# Reading a nanobody interface against acylphosphatase, edit by edit

Target, acylphosphatase: MERVTAVARGRVQGVGYRYYVSECAHATGIHGWVKNEPDGTVRIVAESSPAALDDFIRLAHARNDPVIRVDEITVEKGQATGEFHGFRVSW

Starting nanobody (VHH): QLQLVESGGGLVQAGGSLRLSCTASGSAYAMGWFRQGPGKEREFVAYIIISSGVTYYADSVKGRFTISRDNAKNTLYLQMNSLKSEDTAVYYCAAQRLVRLELDAVWGKGTRVTVSS

The site on the target spans two helices, one carrying Tyr19, Tyr20, Glu23, Cys24 and Ala27, the other Asp55, Arg58 and Leu59. It extends onto the target's loops at Gly14 to Gly16 and Ala62 to Val67. Numbering is sequential along each chain and follows no antibody scheme.

All structures and binding outcomes here are computed predictions, with nothing measured at the bench. Each mutant edits the binder and is compared with the running best, initially the starting design.

## Mutant 1: Gln96Arg

Gln96Arg leaves predicted affinity about the same. Glutamine only grazes target Asp65 and Pro66, whereas arginine rests against both and forms a salt bridge with Asp65. Binder Leu98 and Leu103 also reach target Tyr20. The cost of stripping water from the charges may cancel these gains, and the edit is not kept.

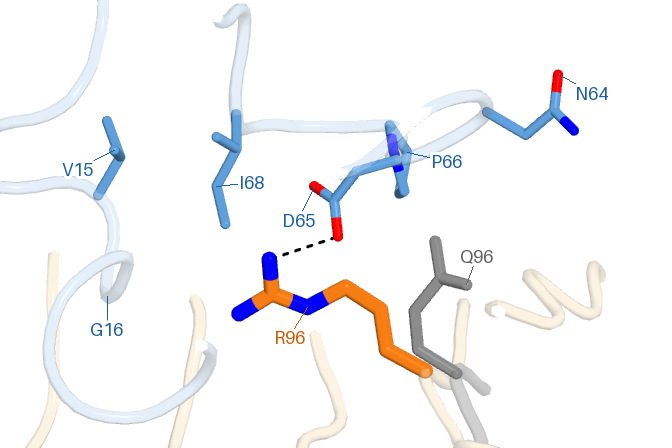
Gln96Arg near target Asp65 and Pro66, with the old side chain gray, the new one orange and target residues blue. Throughout, dashed lines are the polar contacts of just the one model drawn; only those that persist from model to model count as bonds in the text.

## Mutant 2: Tyr56His and Leu103Phe

With Tyr56His and Leu103Phe, the modelled interface deteriorates. Tyr56 lies along target Gly14 to Gly16 and hydrogen-bonds to the Gly16 backbone, while binder Leu103 meets target Ala62 and Asp65. The mutant cannot be placed reliably, and neither edit can be blamed alone.

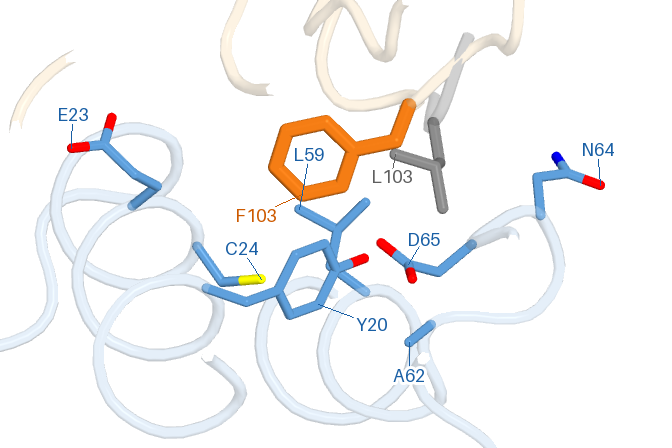
Leu103Phe beside target Tyr20, Ala62 and Asp65.

## Mutant 3: Tyr29Ala

Tyr29Ala makes predicted affinity fall sharply. The tyrosine sits against target Tyr20 and Glu23, and the alanine version has no dependable binding geometry. A methyl group probably cannot cover the helix surface that the ring does.

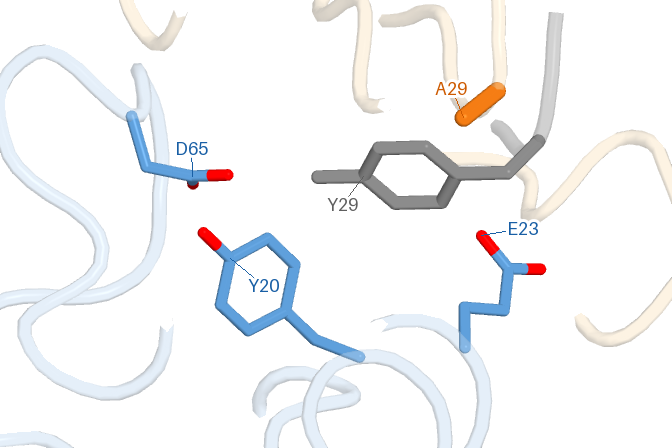
Tyr29Ala with target Tyr20, Glu23 and Asp65.

## Mutant 4: Tyr29Arg and Glu102Met

When Tyr29Arg is paired with Glu102Met, predicted affinity falls. The binder gives up both the ring against target Tyr20 and Glu23 and its salt bridge from Glu102 to target Arg58. Either loss could matter, and where the new side chains sit is uncertain.

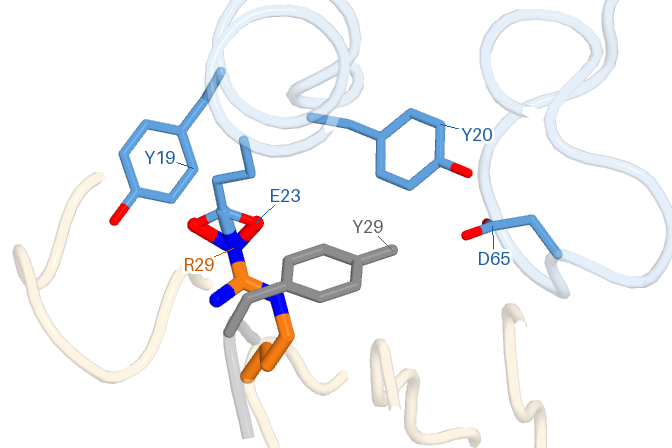
Tyr29Arg near target Tyr19, Tyr20 and Glu23.

## Mutant 5: Leu98Trp

After Leu98Trp, the modelled interface deteriorates badly. Leucine nestles against target Glu23 and Cys24. No trustworthy arrangement emerges for tryptophan, whose double ring is plausibly too large for this spot.

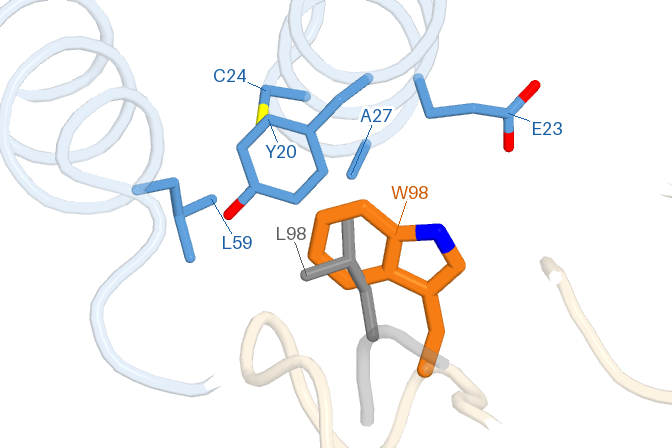
Leu98Trp among target Tyr20, Glu23, Cys24 and Leu59.

## Mutant 6: Leu98Lys

Leu98Lys also brings a steep fall in predicted affinity. The complex is too uncertain to read new contacts from, but putting a charge where leucine meets target Cys24 is probably costly, even with the acidic Glu23 next door.

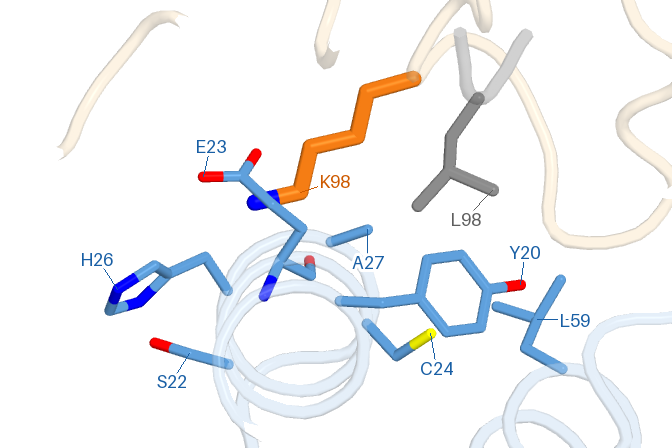
Leu98Lys laid onto the earlier design's pose, near target Glu23, Cys24 and Ala27.

## Mutant 7: Tyr56Phe

With Tyr56Phe, predicted affinity holds roughly steady. The ring still touches target Gly14 and Gly16 and trades Val15 for Tyr19, but the backbone hydrogen bond disappears. Binder Ser52 leaves target Tyr19, while binder Leu98 and Leu103 gain target Tyr20. The hydroxyl looks dispensable, though the running best keeps its tyrosine.

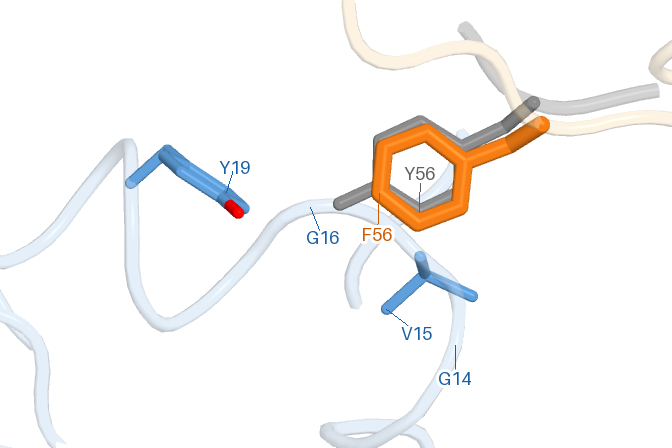
Tyr56Phe alongside target Gly14, Val15, Gly16 and Tyr19.

## Mutant 8: Glu102Leu and Leu103Tyr

Glu102Leu and Leu103Tyr together make the modelled interface deteriorate severely. One removes the charge that pairs with target Arg58, and the other enlarges the side chain at target Ala62 and Asp65. Without a credible model of the complex, their effects cannot be separated.

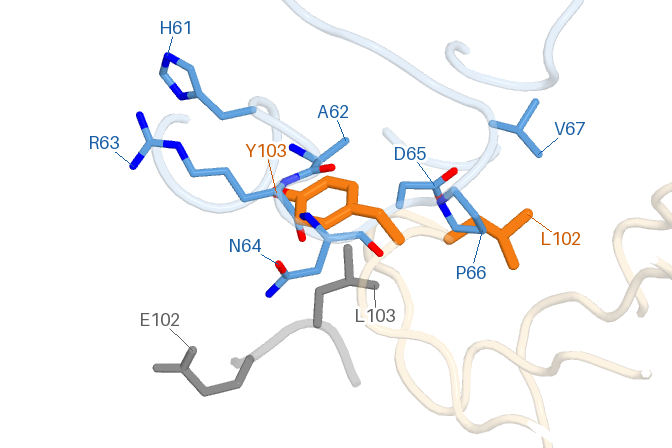
Glu102Leu and Leu103Tyr laid onto the earlier design's pose, near target Ala62 to Val67.

## Mutant 9: Val54Ser

On making Val54Ser, predicted affinity falls. Valine leans on target Tyr19, and the mutant's placement is unresolved. A small polar serine likely offers that aromatic residue too little hydrophobic surface.

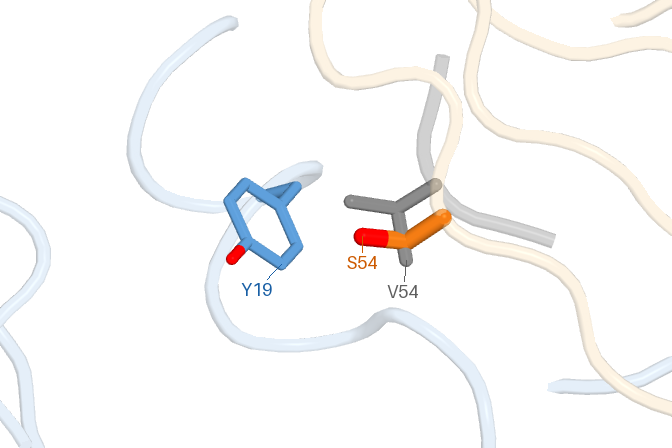
Val54Ser next to target Tyr19.

## Mutant 10: Leu98Ile

Leu98Ile improves the modelled interface and becomes the running best. Isoleucine keeps target Glu23 and Cys24 and adds Tyr20 and Leu59, although binder Leu101 loses its own contact with target Leu59. The two isomers match in size, so branching closer to the backbone seems to fit better between the helices.

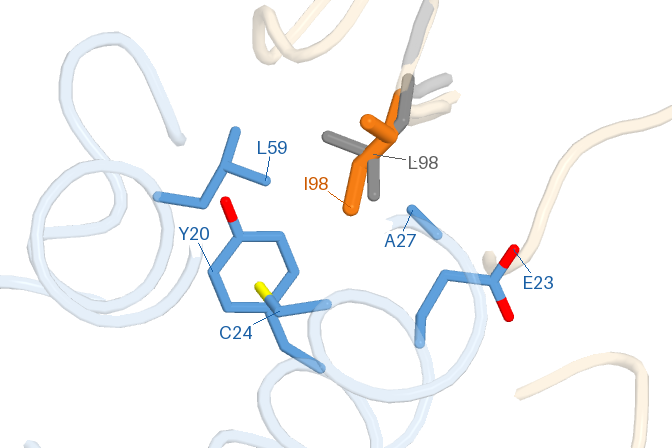
Leu98Ile among target Tyr20, Glu23, Cys24 and Leu59.

## Mutant 11: Ala105Val

With Ala105Val, predicted affinity rises substantially, and the edit joins Ile98 in the running best. Alanine hardly reaches target Asn64, whereas valine settles against target Pro66. Proline's nonpolar ring is a natural partner for valine, though this contact may not explain the whole gain.

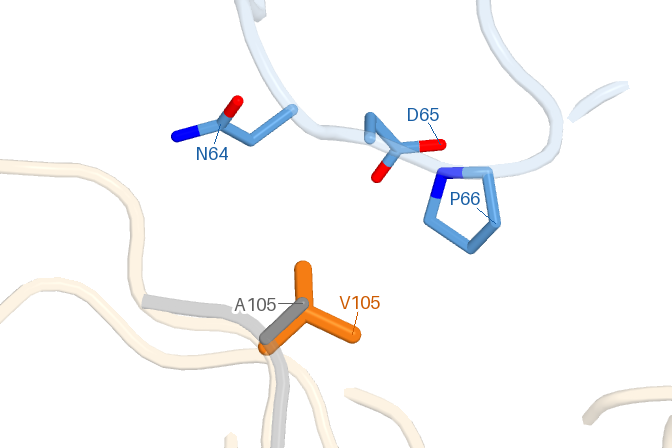
Ala105Val beside target Asn64, Asp65 and Pro66.

## Mutant 12: Tyr29Arg and Leu101Thr

Combining Tyr29Arg with Leu101Thr makes predicted affinity fall a long way. Besides the ring at 29, the binder loses a leucine that touches target Ala27 and Asp55 and whose backbone hydrogen-bonds to target Arg58. Threonine may be too short and polar, but the binding mode is unsettled and its share is unknown.

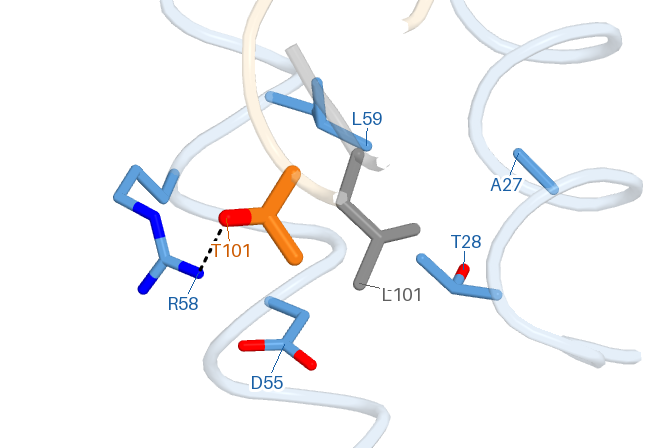
Leu101Thr near target Ala27, Asp55 and Arg58.

## Mutant 13: Leu103Ile

Under Leu103Ile, the modelled interface deteriorates. Isoleucine retains leucine's current partners, target Tyr20, Ala62 and Asp65, and adds Asn64. Binder Tyr29 gains a hydrogen bond to target Asp65, and binder Gln96 meets target Pro66. However, binder Ile98 and Leu101 both lose target Ala27, which may outweigh the additions.

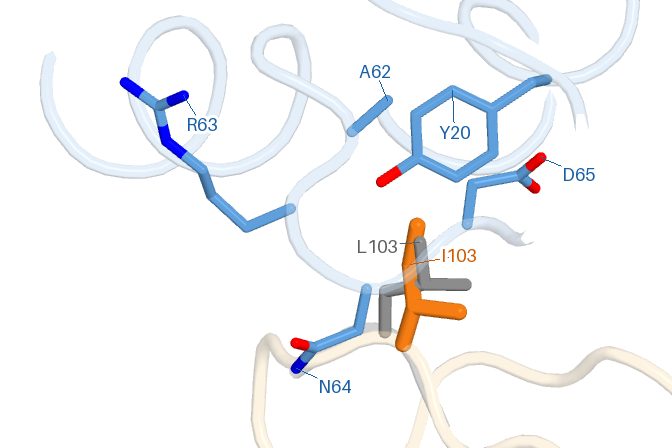
Leu103Ile with target Tyr20, Ala62, Asn64 and Asp65.

## Mutant 14: Tyr47Gln and Ser52Tyr

With Tyr47Gln and Ser52Tyr, predicted affinity rises, and both edits enter the running best. Beforehand, binder Tyr47 touches target Val15 and hydrogen-bonds to the backbone of Val15 and Gly16, which glutamine only skims. At binder position 52, tyrosine takes over serine's contact with target Tyr19. Aromatic packing there could explain the gain, but neither edit is tested alone.

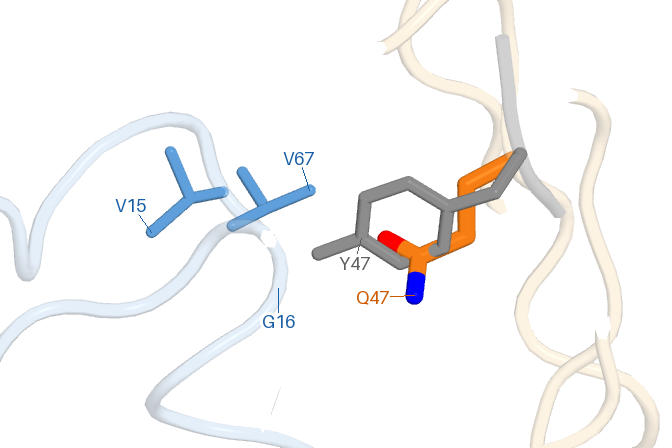
Tyr47Gln near target Val15, Gly16 and Val67.

## Mutant 15: Tyr29Arg

For Tyr29Arg on its own, predicted affinity falls. Arginine keeps target Tyr20 and Glu23 and adds a salt bridge to the latter. Binder Tyr52 also reaches target Glu23, and binder Gln96 hydrogen-bonds to target Asp65. Against that, binder Ile49 loses target Tyr19 and binder Ile98 loses target Ala27. The ring and the packing around it appear to be worth more than a charge pair.

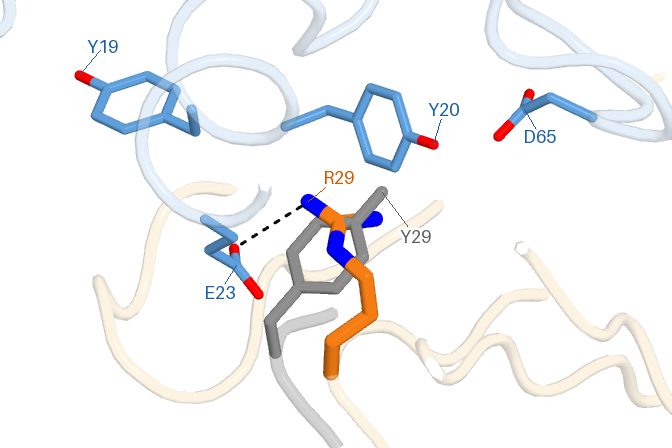
Tyr29Arg beside target Tyr20 and Glu23.

## Mutant 16: Leu103Tyr

Leu103Tyr makes little difference to predicted affinity and is not carried forward. Tyrosine holds the same target Tyr20, Ala62 and Asp65, and both it and binder Gln96 gain hydrogen bonds to that aspartate. A ring evidently fits in this background, so bulk at 103 is not a safe explanation for mutants 2 and 8.

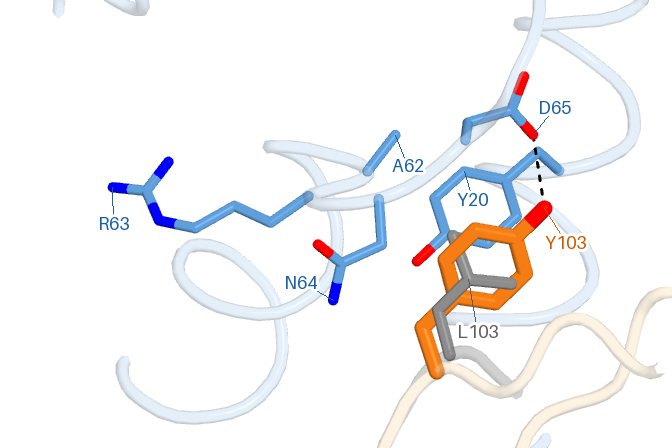
Leu103Tyr with target Tyr20, Ala62 and Asp65.

## Mutant 17: Tyr56Glu

Tyr56Glu causes the modelled interface to deteriorate. Tyrosine covers target Gly14 and Gly16, while glutamate touches Gly14 and Val15 and hydrogen-bonds to the Gly16 backbone. Binder Gln47 adds a bond to the target's Val15 backbone. Since phenylalanine is tolerated without a hydrogen bond, this loop seems to prefer a flat, largely nonpolar ring.

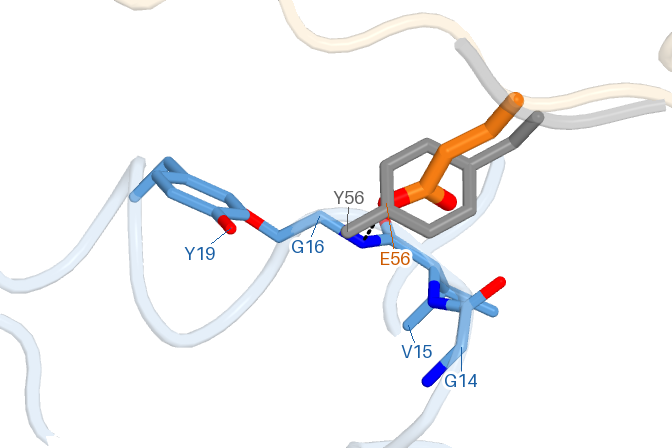
Tyr56Glu alongside target Gly14, Val15, Gly16 and Tyr19.

## Mutant 18: Glu102Val

After Glu102Val, predicted affinity is essentially unchanged, and the running best stands. By now the glutamate only brushes target Arg58 and Leu59, without the starting salt bridge, and valine only brushes Leu59. Neither side chain appears to contribute much.

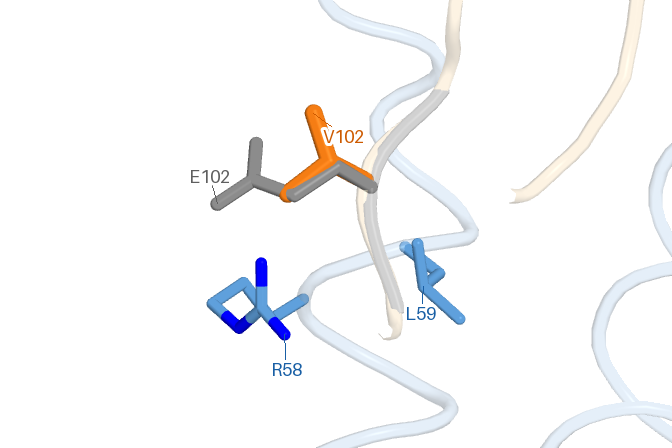
Glu102Val near target Arg58 and Leu59.

## The overall best design

Mutant 14 is the overall best, carrying Tyr47Gln, Ser52Tyr, Leu98Ile and Ala105Val. Its interface is modelled with confidence, and its predicted affinity is far above the start's.

Final sequence: QLQLVESGGGLVQAGGSLRLSCTASGSAYAMGWFRQGPGKEREFVAQIIISYGVTYYADSVKGRFTISRDNAKNTLYLQMNSLKSEDTAVYYCAAQRIVRLELDVVWGKGTRVTVSS

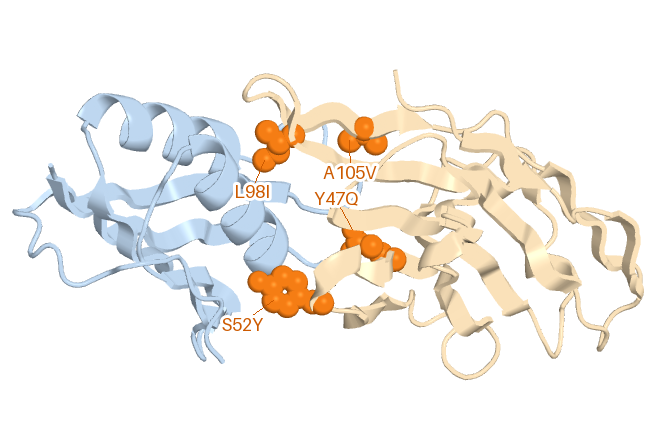
The final complex, with the target pale blue, the binder pale orange and the side chains that differ from the start as orange spheres.

## What this target wants from a binder

The predictions favor well-fitted hydrophobic and aromatic side chains. The clearest cases are isoleucine at binder position 98, against the target helix from Tyr20 to Ala27, and valine at 105, which joins binder Phe34 and Trp107 around target Pro66.

They also favor tyrosine at 29 against target Tyr20 and Glu23, valine at 54 on target Tyr19, and tyrosine or phenylalanine at 56 over the target's glycines. Binder Gln47 and Tyr52 are supported only as a pair. Binder Leu101 contacts both helices but is never edited alone. In the final background, 103 accepts leucine or tyrosine, and 102 accepts glutamate or valine.

In the binder, the predictions argue against tryptophan or lysine at 98, alanine or arginine at 29, serine at 54, glutamate at 56 and isoleucine at 103. They give no reason to trade good packing for an extra salt bridge or hydrogen bond.